# Varying a nanobody against BolA-like protein 3

The target was BolA-like protein 3 from Protostomia, or possibly one domain of it. Its binding site comprised one face of a helix, the neighbouring strand edge and adjoining loops. All the structures and binding effects described here were computed, and none was measured.

Target sequence: MLRIFRSARLYLPAIARRGYCDANIDLTEGEKKIISVLKTKFPSATKVEAQDISGGCGAMYTVFVEAEEFRGQRTIKQHRMVNEALKEEIKDMHGLRITTGVPG

Starting nanobody: QVQLQESGGGLVQAGGSLRLSCAASGFTNPIDYMGWYRQAPGKEREFVAAIDGDGNLPYADSVKGRFTISRDNAKNTVYLQMNSLKPEDTAVYYCAAAEYDDGYSIFYWGQGTQVTVSS

Computed backbone of the complex, before any changes:
């Protein structure tokens, strides 16, 4: 439940960060890069989301990956796979919040 | 505030040993993963060793038989015993840890500790 709201918060904060009518919902360059890498590393992914949760500084990101290769894997293993996929990008981060899912 | 503090780096002769420590603080959930990564100048960061939430101890092939990872759960501290060090082991070593909270893992990294192995 909260994750659905947090995915909507990726969407909502983009709208809200520009204030009312002048919202710019474009992803940051860091967010775009992370999504691109995750789509490359998980080509079967059905959902890939990334949001800078450090106020645009690139210090902390939250990511969501939904992919079939996670089926039957324990949650920490799924999250480790995502963390390892971003091994070059994490050198500029202090932390990475990961959640994963298996397609329905 | 979550913090990971590495220590134990330094200059050592080839063939020597070092023991790295990483103390974790500020975590409010169980720490399910602790591990080490390293980055040499001009190279990509690489995995070294970890203790995962299933109790497995994966090691990179380049360090198997020379490095041993261990953990003191009471202190939330992970150790890396590095034996038979080679100049190729020269790198900044980064501690990583992950907490698990209801479907989320949050990975954190320390600032790193320098290990220099002289020939």

Numbering runs sequentially along each chain rather than following an antibody scheme. In the starting model, the nanobody's third binding loop, CDR3, lay along the strand, with Ser105 and Phe107 making backbone hydrogen bonds to target Ile98 and Leu96. Binder Tyr33 and Tyr37 met the helix, and Trp109 lay between helix and strand.

## Round 1: positions 103 and 107

Glycine 103 to threonine, together with phenylalanine 107 to asparagine, reduced predicted binding. In CDR3, Gly103 had only grazed the target, whereas Phe107 had rested against target His79, Asn83 and Ile98, spanning helix and strand. The variant could not be placed reliably. Losing the ring seemed the likelier cause, but the edits were not separated.

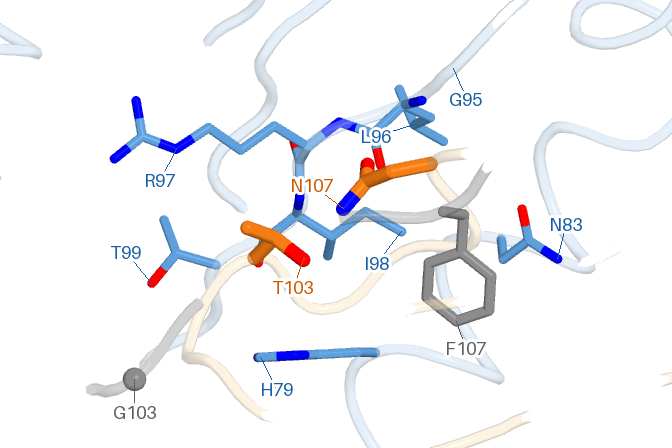
Glycine 103 to threonine and phenylalanine 107 to asparagine, laid onto the earlier pose, with old side chains gray, new ones orange and target residues, including His79, Asn83 and Ile98, blue. In every panel, a dashed line is a polar contact in that particular model; the discussion ignores those that don't recur across predictions.

## Round 2: positions 104 and 107

With tyrosine 104 to glutamate and phenylalanine 107 to methionine, the modelled interaction got weaker. Tyr104 had lain against target Arg97 and Thr99, so both edits removed an aromatic ring from the interface. No dependable pose emerged to show what the flexible replacements did.

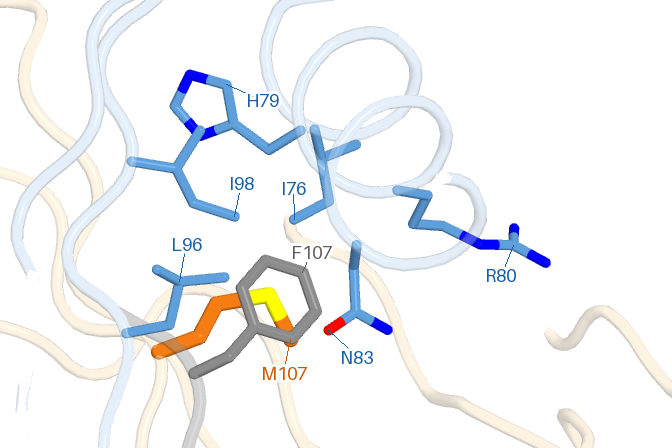
Phenylalanine 107 to methionine, with target His79, Asn83 and Ile98.

## Round 3: position 107

Phenylalanine 107 to valine, made alone, gave a poorer predicted binder. Its placement was again uncertain, but this time one edit was responsible. Valine is hydrophobic yet short and branched, and probably could not span target His79, Asn83 and Ile98 as the ring had. The starting design remained the current lead.

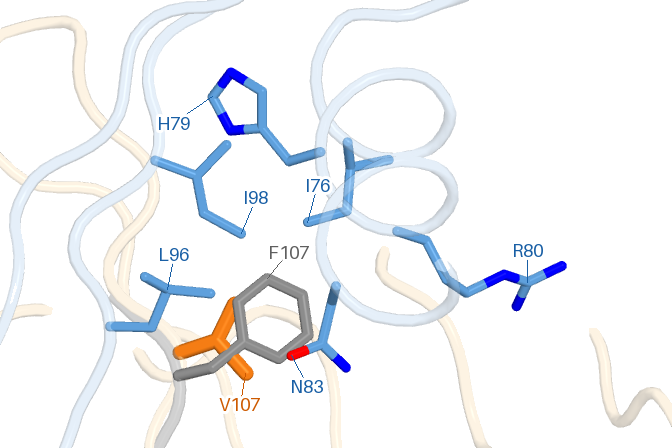
Phenylalanine 107 to valine, beside target His79, Asn83 and Ile98.

## Round 4: position 58

Changing proline 58 to aspartate improved predicted binding, and the variant became the current lead. This CDR2 proline had only brushed Arg80 on the target helix. Aspartate settled against that arginine and formed a salt bridge, a plausible source of the gain.

Nearby, binder Asp52 paired with target Arg74, while binder Tyr33 and Phe47 gained contact with target Ile76 and Arg80, respectively. Some contacts were lost, including hydrogen bonds from the framework to target Asn83 and Glu88.

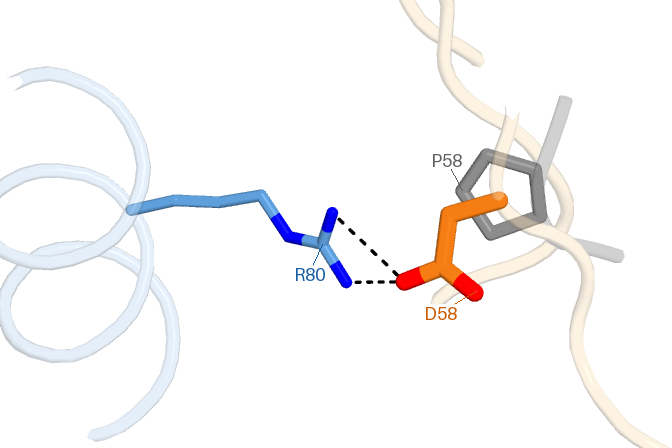
Proline 58 to aspartate, with target Arg80.

## Round 5: positions 104 and 105

Tyrosine 104 to asparagine plus serine 105 to glutamine made the modelled interaction much weaker. In the current lead, Tyr104 covered target Arg97, Ile98 and Thr99, and Ser105 hydrogen-bonded to target His79 and the Ile98 backbone. The longer glutamine may have crowded that junction, but without a trustworthy pose neither edit could be singled out.

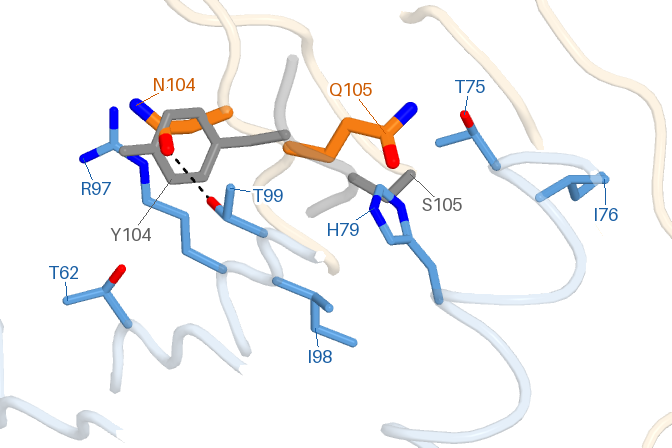
Tyrosine 104 to asparagine and serine 105 to glutamine, near target His79, Arg97, Ile98 and Thr99.

## Round 6: position 104

Tyrosine 104 to serine produced a far better predicted binder and was carried forward. Where the ring had simply lain over the strand, the small hydroxyl side chain hydrogen-bonded to target Arg97 and Thr99.

Binder Asp101 also closed against Arg97, adding a salt bridge and a backbone hydrogen bond, although binder Gly103 lost its backbone bond to Thr99. Removing the bulky ring probably let the loop fit more closely around the arginine.

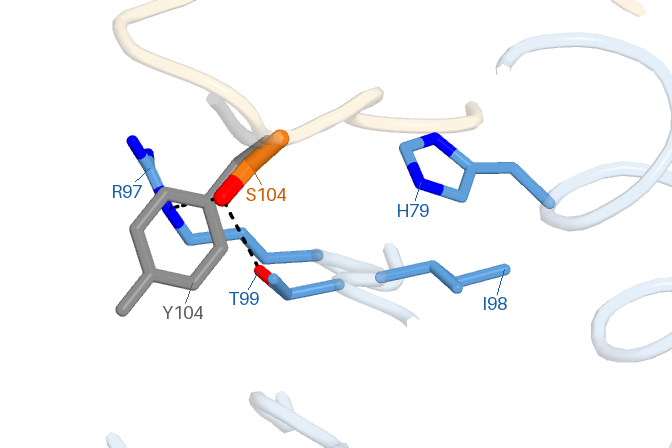
Tyrosine 104 to serine, with the old binder laid onto the new pose beside target Arg97 and Thr99.

## Round 7: positions 105 and 108

After serine 105 to aspartate and tyrosine 108 to arginine, the modelled interaction got stronger, and both edits entered the current lead. Asp105 lost serine's backbone bond to target His79 but still hydrogen-bonded to that residue, kept the backbone pairing with Ile98 and newly reached Ile76. Tyr108 had leaned on target His94 and Gly95, which Arg108 only skimmed. The contacts made aspartate the more obvious contributor, though neither edit was tested alone.

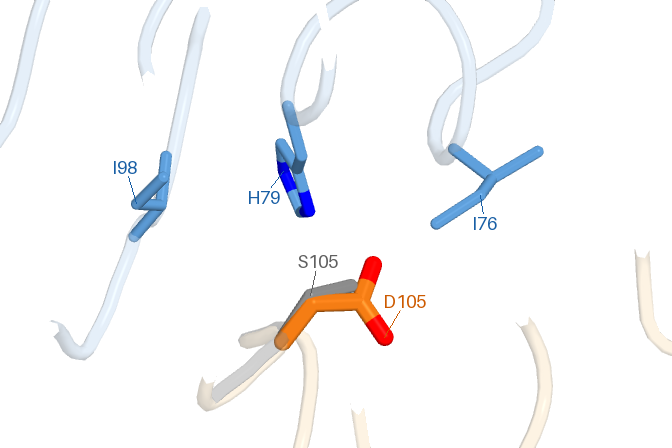
Serine 105 to aspartate, with target Ile76, His79 and Ile98.

## Round 8: positions 32 and 58

Aspartate 32 to isoleucine and aspartate 58 to isoleucine together reduced predicted binding sharply. Position 32, in CDR1, was peripheral before and after. Position 58 exchanged its salbridge partner, target Arg80, for hydrophobic contact with Ile76. Binder Tyr33 also moved from Arg80 to His79, and Phe107 came away from target His79 and Ile98. The lost charge pair and this wider disturbance could both have contributed.

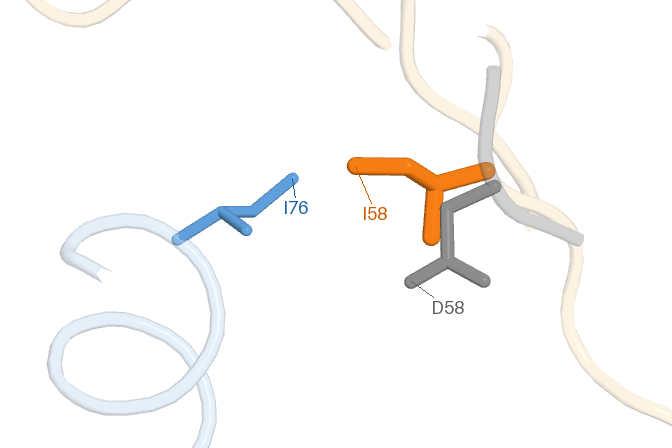
Aspartate 58 to isoleucine, with the old binder laid onto the new pose near target Ile76.

## Round 9: position 54

Aspartate 54 to glycine left predicted binding essentially unchanged, so the current lead kept its aspartate. The edit removed a CDR2 salt bridge to target Arg74, while binder Asp58 gained one to target Lys77. That gain, or the continued pairing of binder Asp52 with Arg74, may have covered the loss.

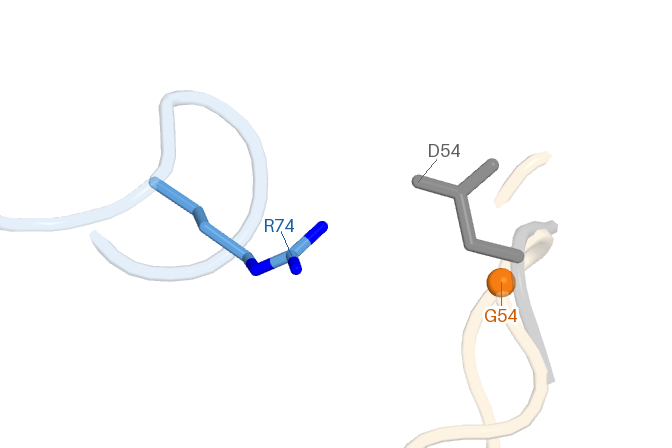
Aspartate 54 to glycine, beside target Arg74.

## Round 10: position 101

With aspartate 101 to leucine, the modelled interaction was about as strong as before, and the edit was not retained. Leucine could not form the salt bridge to target Arg97, but it still lay against that residue and kept the backbone hydrogen bond. Binder Ser104 lost its bond to target Thr99. Fit and backbone position apparently mattered more than charge in this part of CDR3.

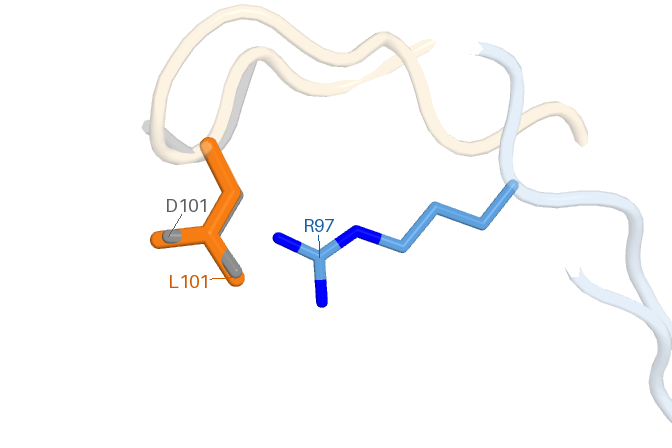
Aspartate 101 to leucine, with target Arg97.

## Round 11: position 104

Serine 104 to threonine yielded a much poorer predicted binder. Threonine kept serine's contacts with target Arg97 but not the hydrogen bond to Thr99, a bond lost without evident cost in round 10. More suggestively, binder Asp101 lost its packing and backbone bond with Arg97. The extra methyl group may have held the loop away, outweighing new contacts with target Lys77, Arg80 and Glu88.

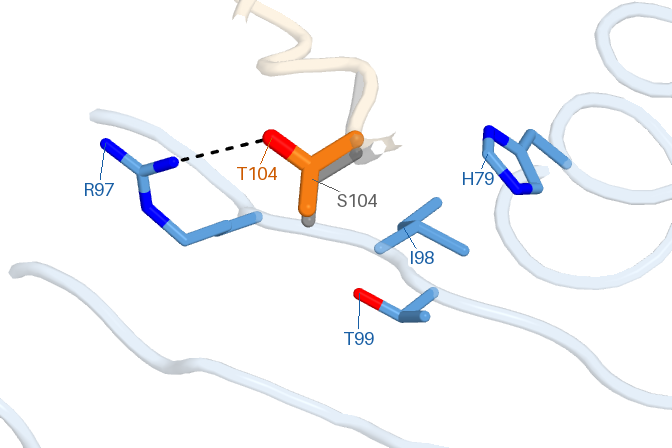
Serine 104 to threonine, near target Arg97 and Thr99.

## Round 12: position 103

Changing glycine 103 to valine greatly reduced predicted binding. Valine pressed against target Thr99, which glycine had scarcely reached, and binder Trp109 lost contact with target Met93. These small shifts did not explain so large a drop. Glycine may have allowed a backbone shape that a branched residue resists.

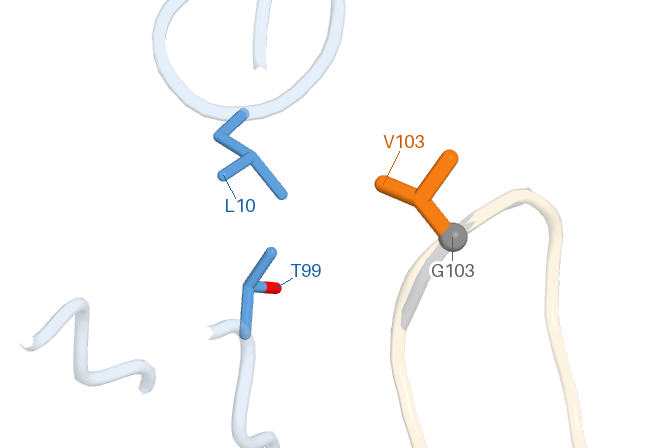
Glycine 103 to valine, with the old binder laid onto the new pose and target Leu10 and Thr99 shown.

## Round 13: positions 32 and 58

Aspartate 32 to glutamate, combined with aspartate 58 to asparagine, weakened the modelled interaction. The longer Glu32 made fuller contact with target Ile76, while Asn58 offered target Arg80 a neutral hydrogen bond in place of the salt bridge. Like round 8, this suggested that the charge at 58 mattered, although position 32 changed both times.

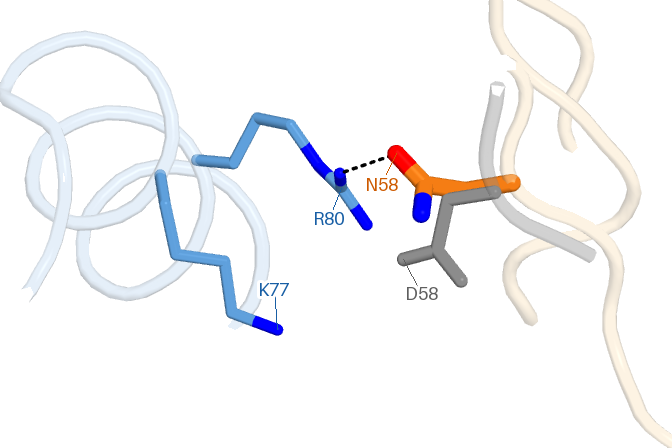
Aspartate 58 to asparagine, with target Lys77 and Arg80.

## Round 14: positions 50 and 104

Alanine 50 to tyrosine and serine 104 to glutamine made a far poorer predicted binder. In CDR2, Tyr50 rested on target Arg80, which alanine had hardly met. Gln104 kept the hydrogen bonds to target Arg97 and Thr99, added one to Thr62 and touched Ile98. However, binder Asp101 again lost its packing and backbone bond with Arg97. The echo of round 11 hinted at excess bulk at 104, though Tyr50 may have shared the blame.

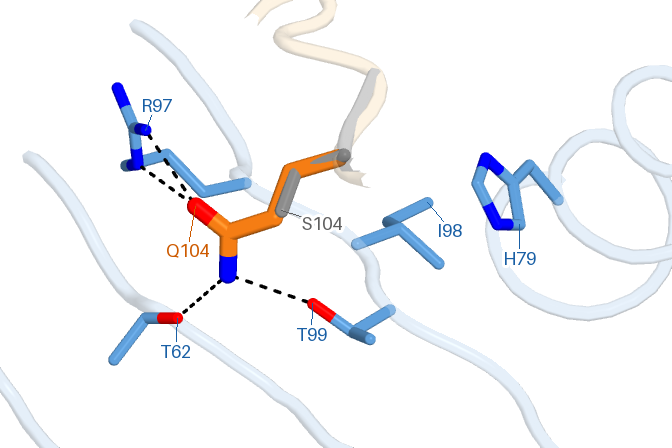
Serine 104 to glutamine, among target Thr62, Arg97, Ile98 and Thr99.

## Round 15: positions 103 and 107

Following glycine 103 to serine and phenylalanine 107 to aspartate, predicted binding fell steeply. The variant had no reliable placement, so its contacts could not be read. Replacing the ring beside target His79 and Ile98 with a small charged group was probably costly, and serine may also have restricted the loop.

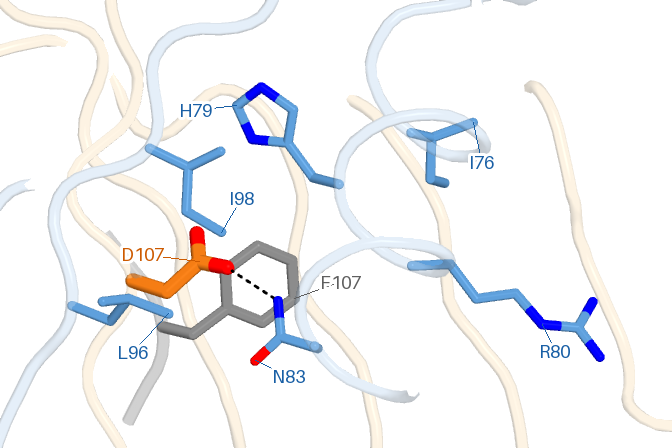
Phenylalanine 107 to aspartate, with target His79, Asn83 and Ile98.

## Round 16: positions 33 and 107

Tyrosine 33 to alanine with phenylalanine 107 to leucine left the modelled interaction far weaker. Tyr33, in CDR1, had lain against target Ile76 and Arg80, which alanine would struggle to reach. Leucine preserved the hydrophobicity at 107 but lacked the flat ring. The pose was uncertain, and either loss could have dominated.

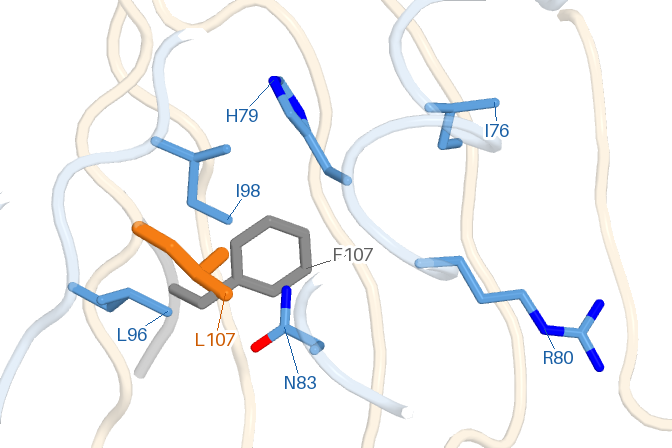
Phenylalanine 107 to leucine, beside target His79, Asn83 and Ile98.

## The resulting design and the target's preferences

The best design overall came from round 7. It carried proline 58 to aspartate, tyrosine 104 to serine, serine 105 to aspartate and tyrosine 108 to arginine. It was a far better predicted binder than the start, with a confidently modelled interface.

Final sequence: QVQLQESGGGLVQAGGSLRLSCAASGFTNPIDYMGWYRQAPGKEREFVAAIDGDGNLDYADSVKGRFTISRDNAKNTVYLQMNSLKPEDTAVYYCAAAEYDDGSDIFRWGQGTQVTVSS

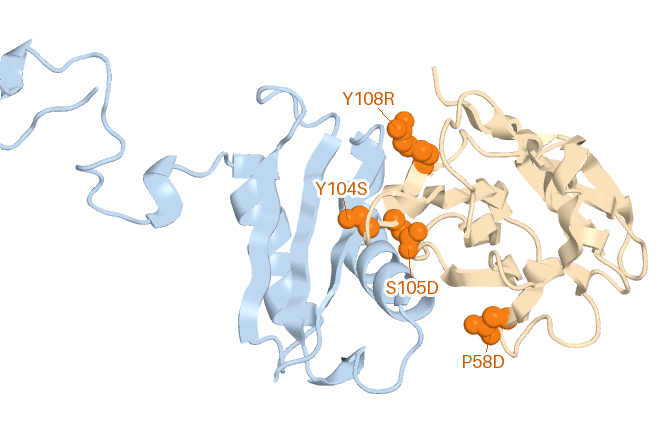
The whole final complex, with the target pale blue, the binder pale orange and side chains that differ from the start as orange spheres.

Along the target strand, the predictions favored a CDR3 paired backbone to backbone with Leu96 and Ile98. They preferred phenylalanine at binder position 107, flexible glycine at 103 and a small serine at 104, facing target Arg97 and Thr99. Aspartate at 105, beside target His79, was favored in combination with Arg108. On the helix side they favored aspartate at 58, opposite target Arg80. Binder Tyr33 and Trp109 supplied aromatic packing, although neither was varied alone.

The charges at binder positions 54 and 101 each appeared dispensable. The predictions argued against removing the ring at 107, enlarging Gly103 or Ser104 and, less certainly, neutralizing Asp58, even where the replacement made new contacts.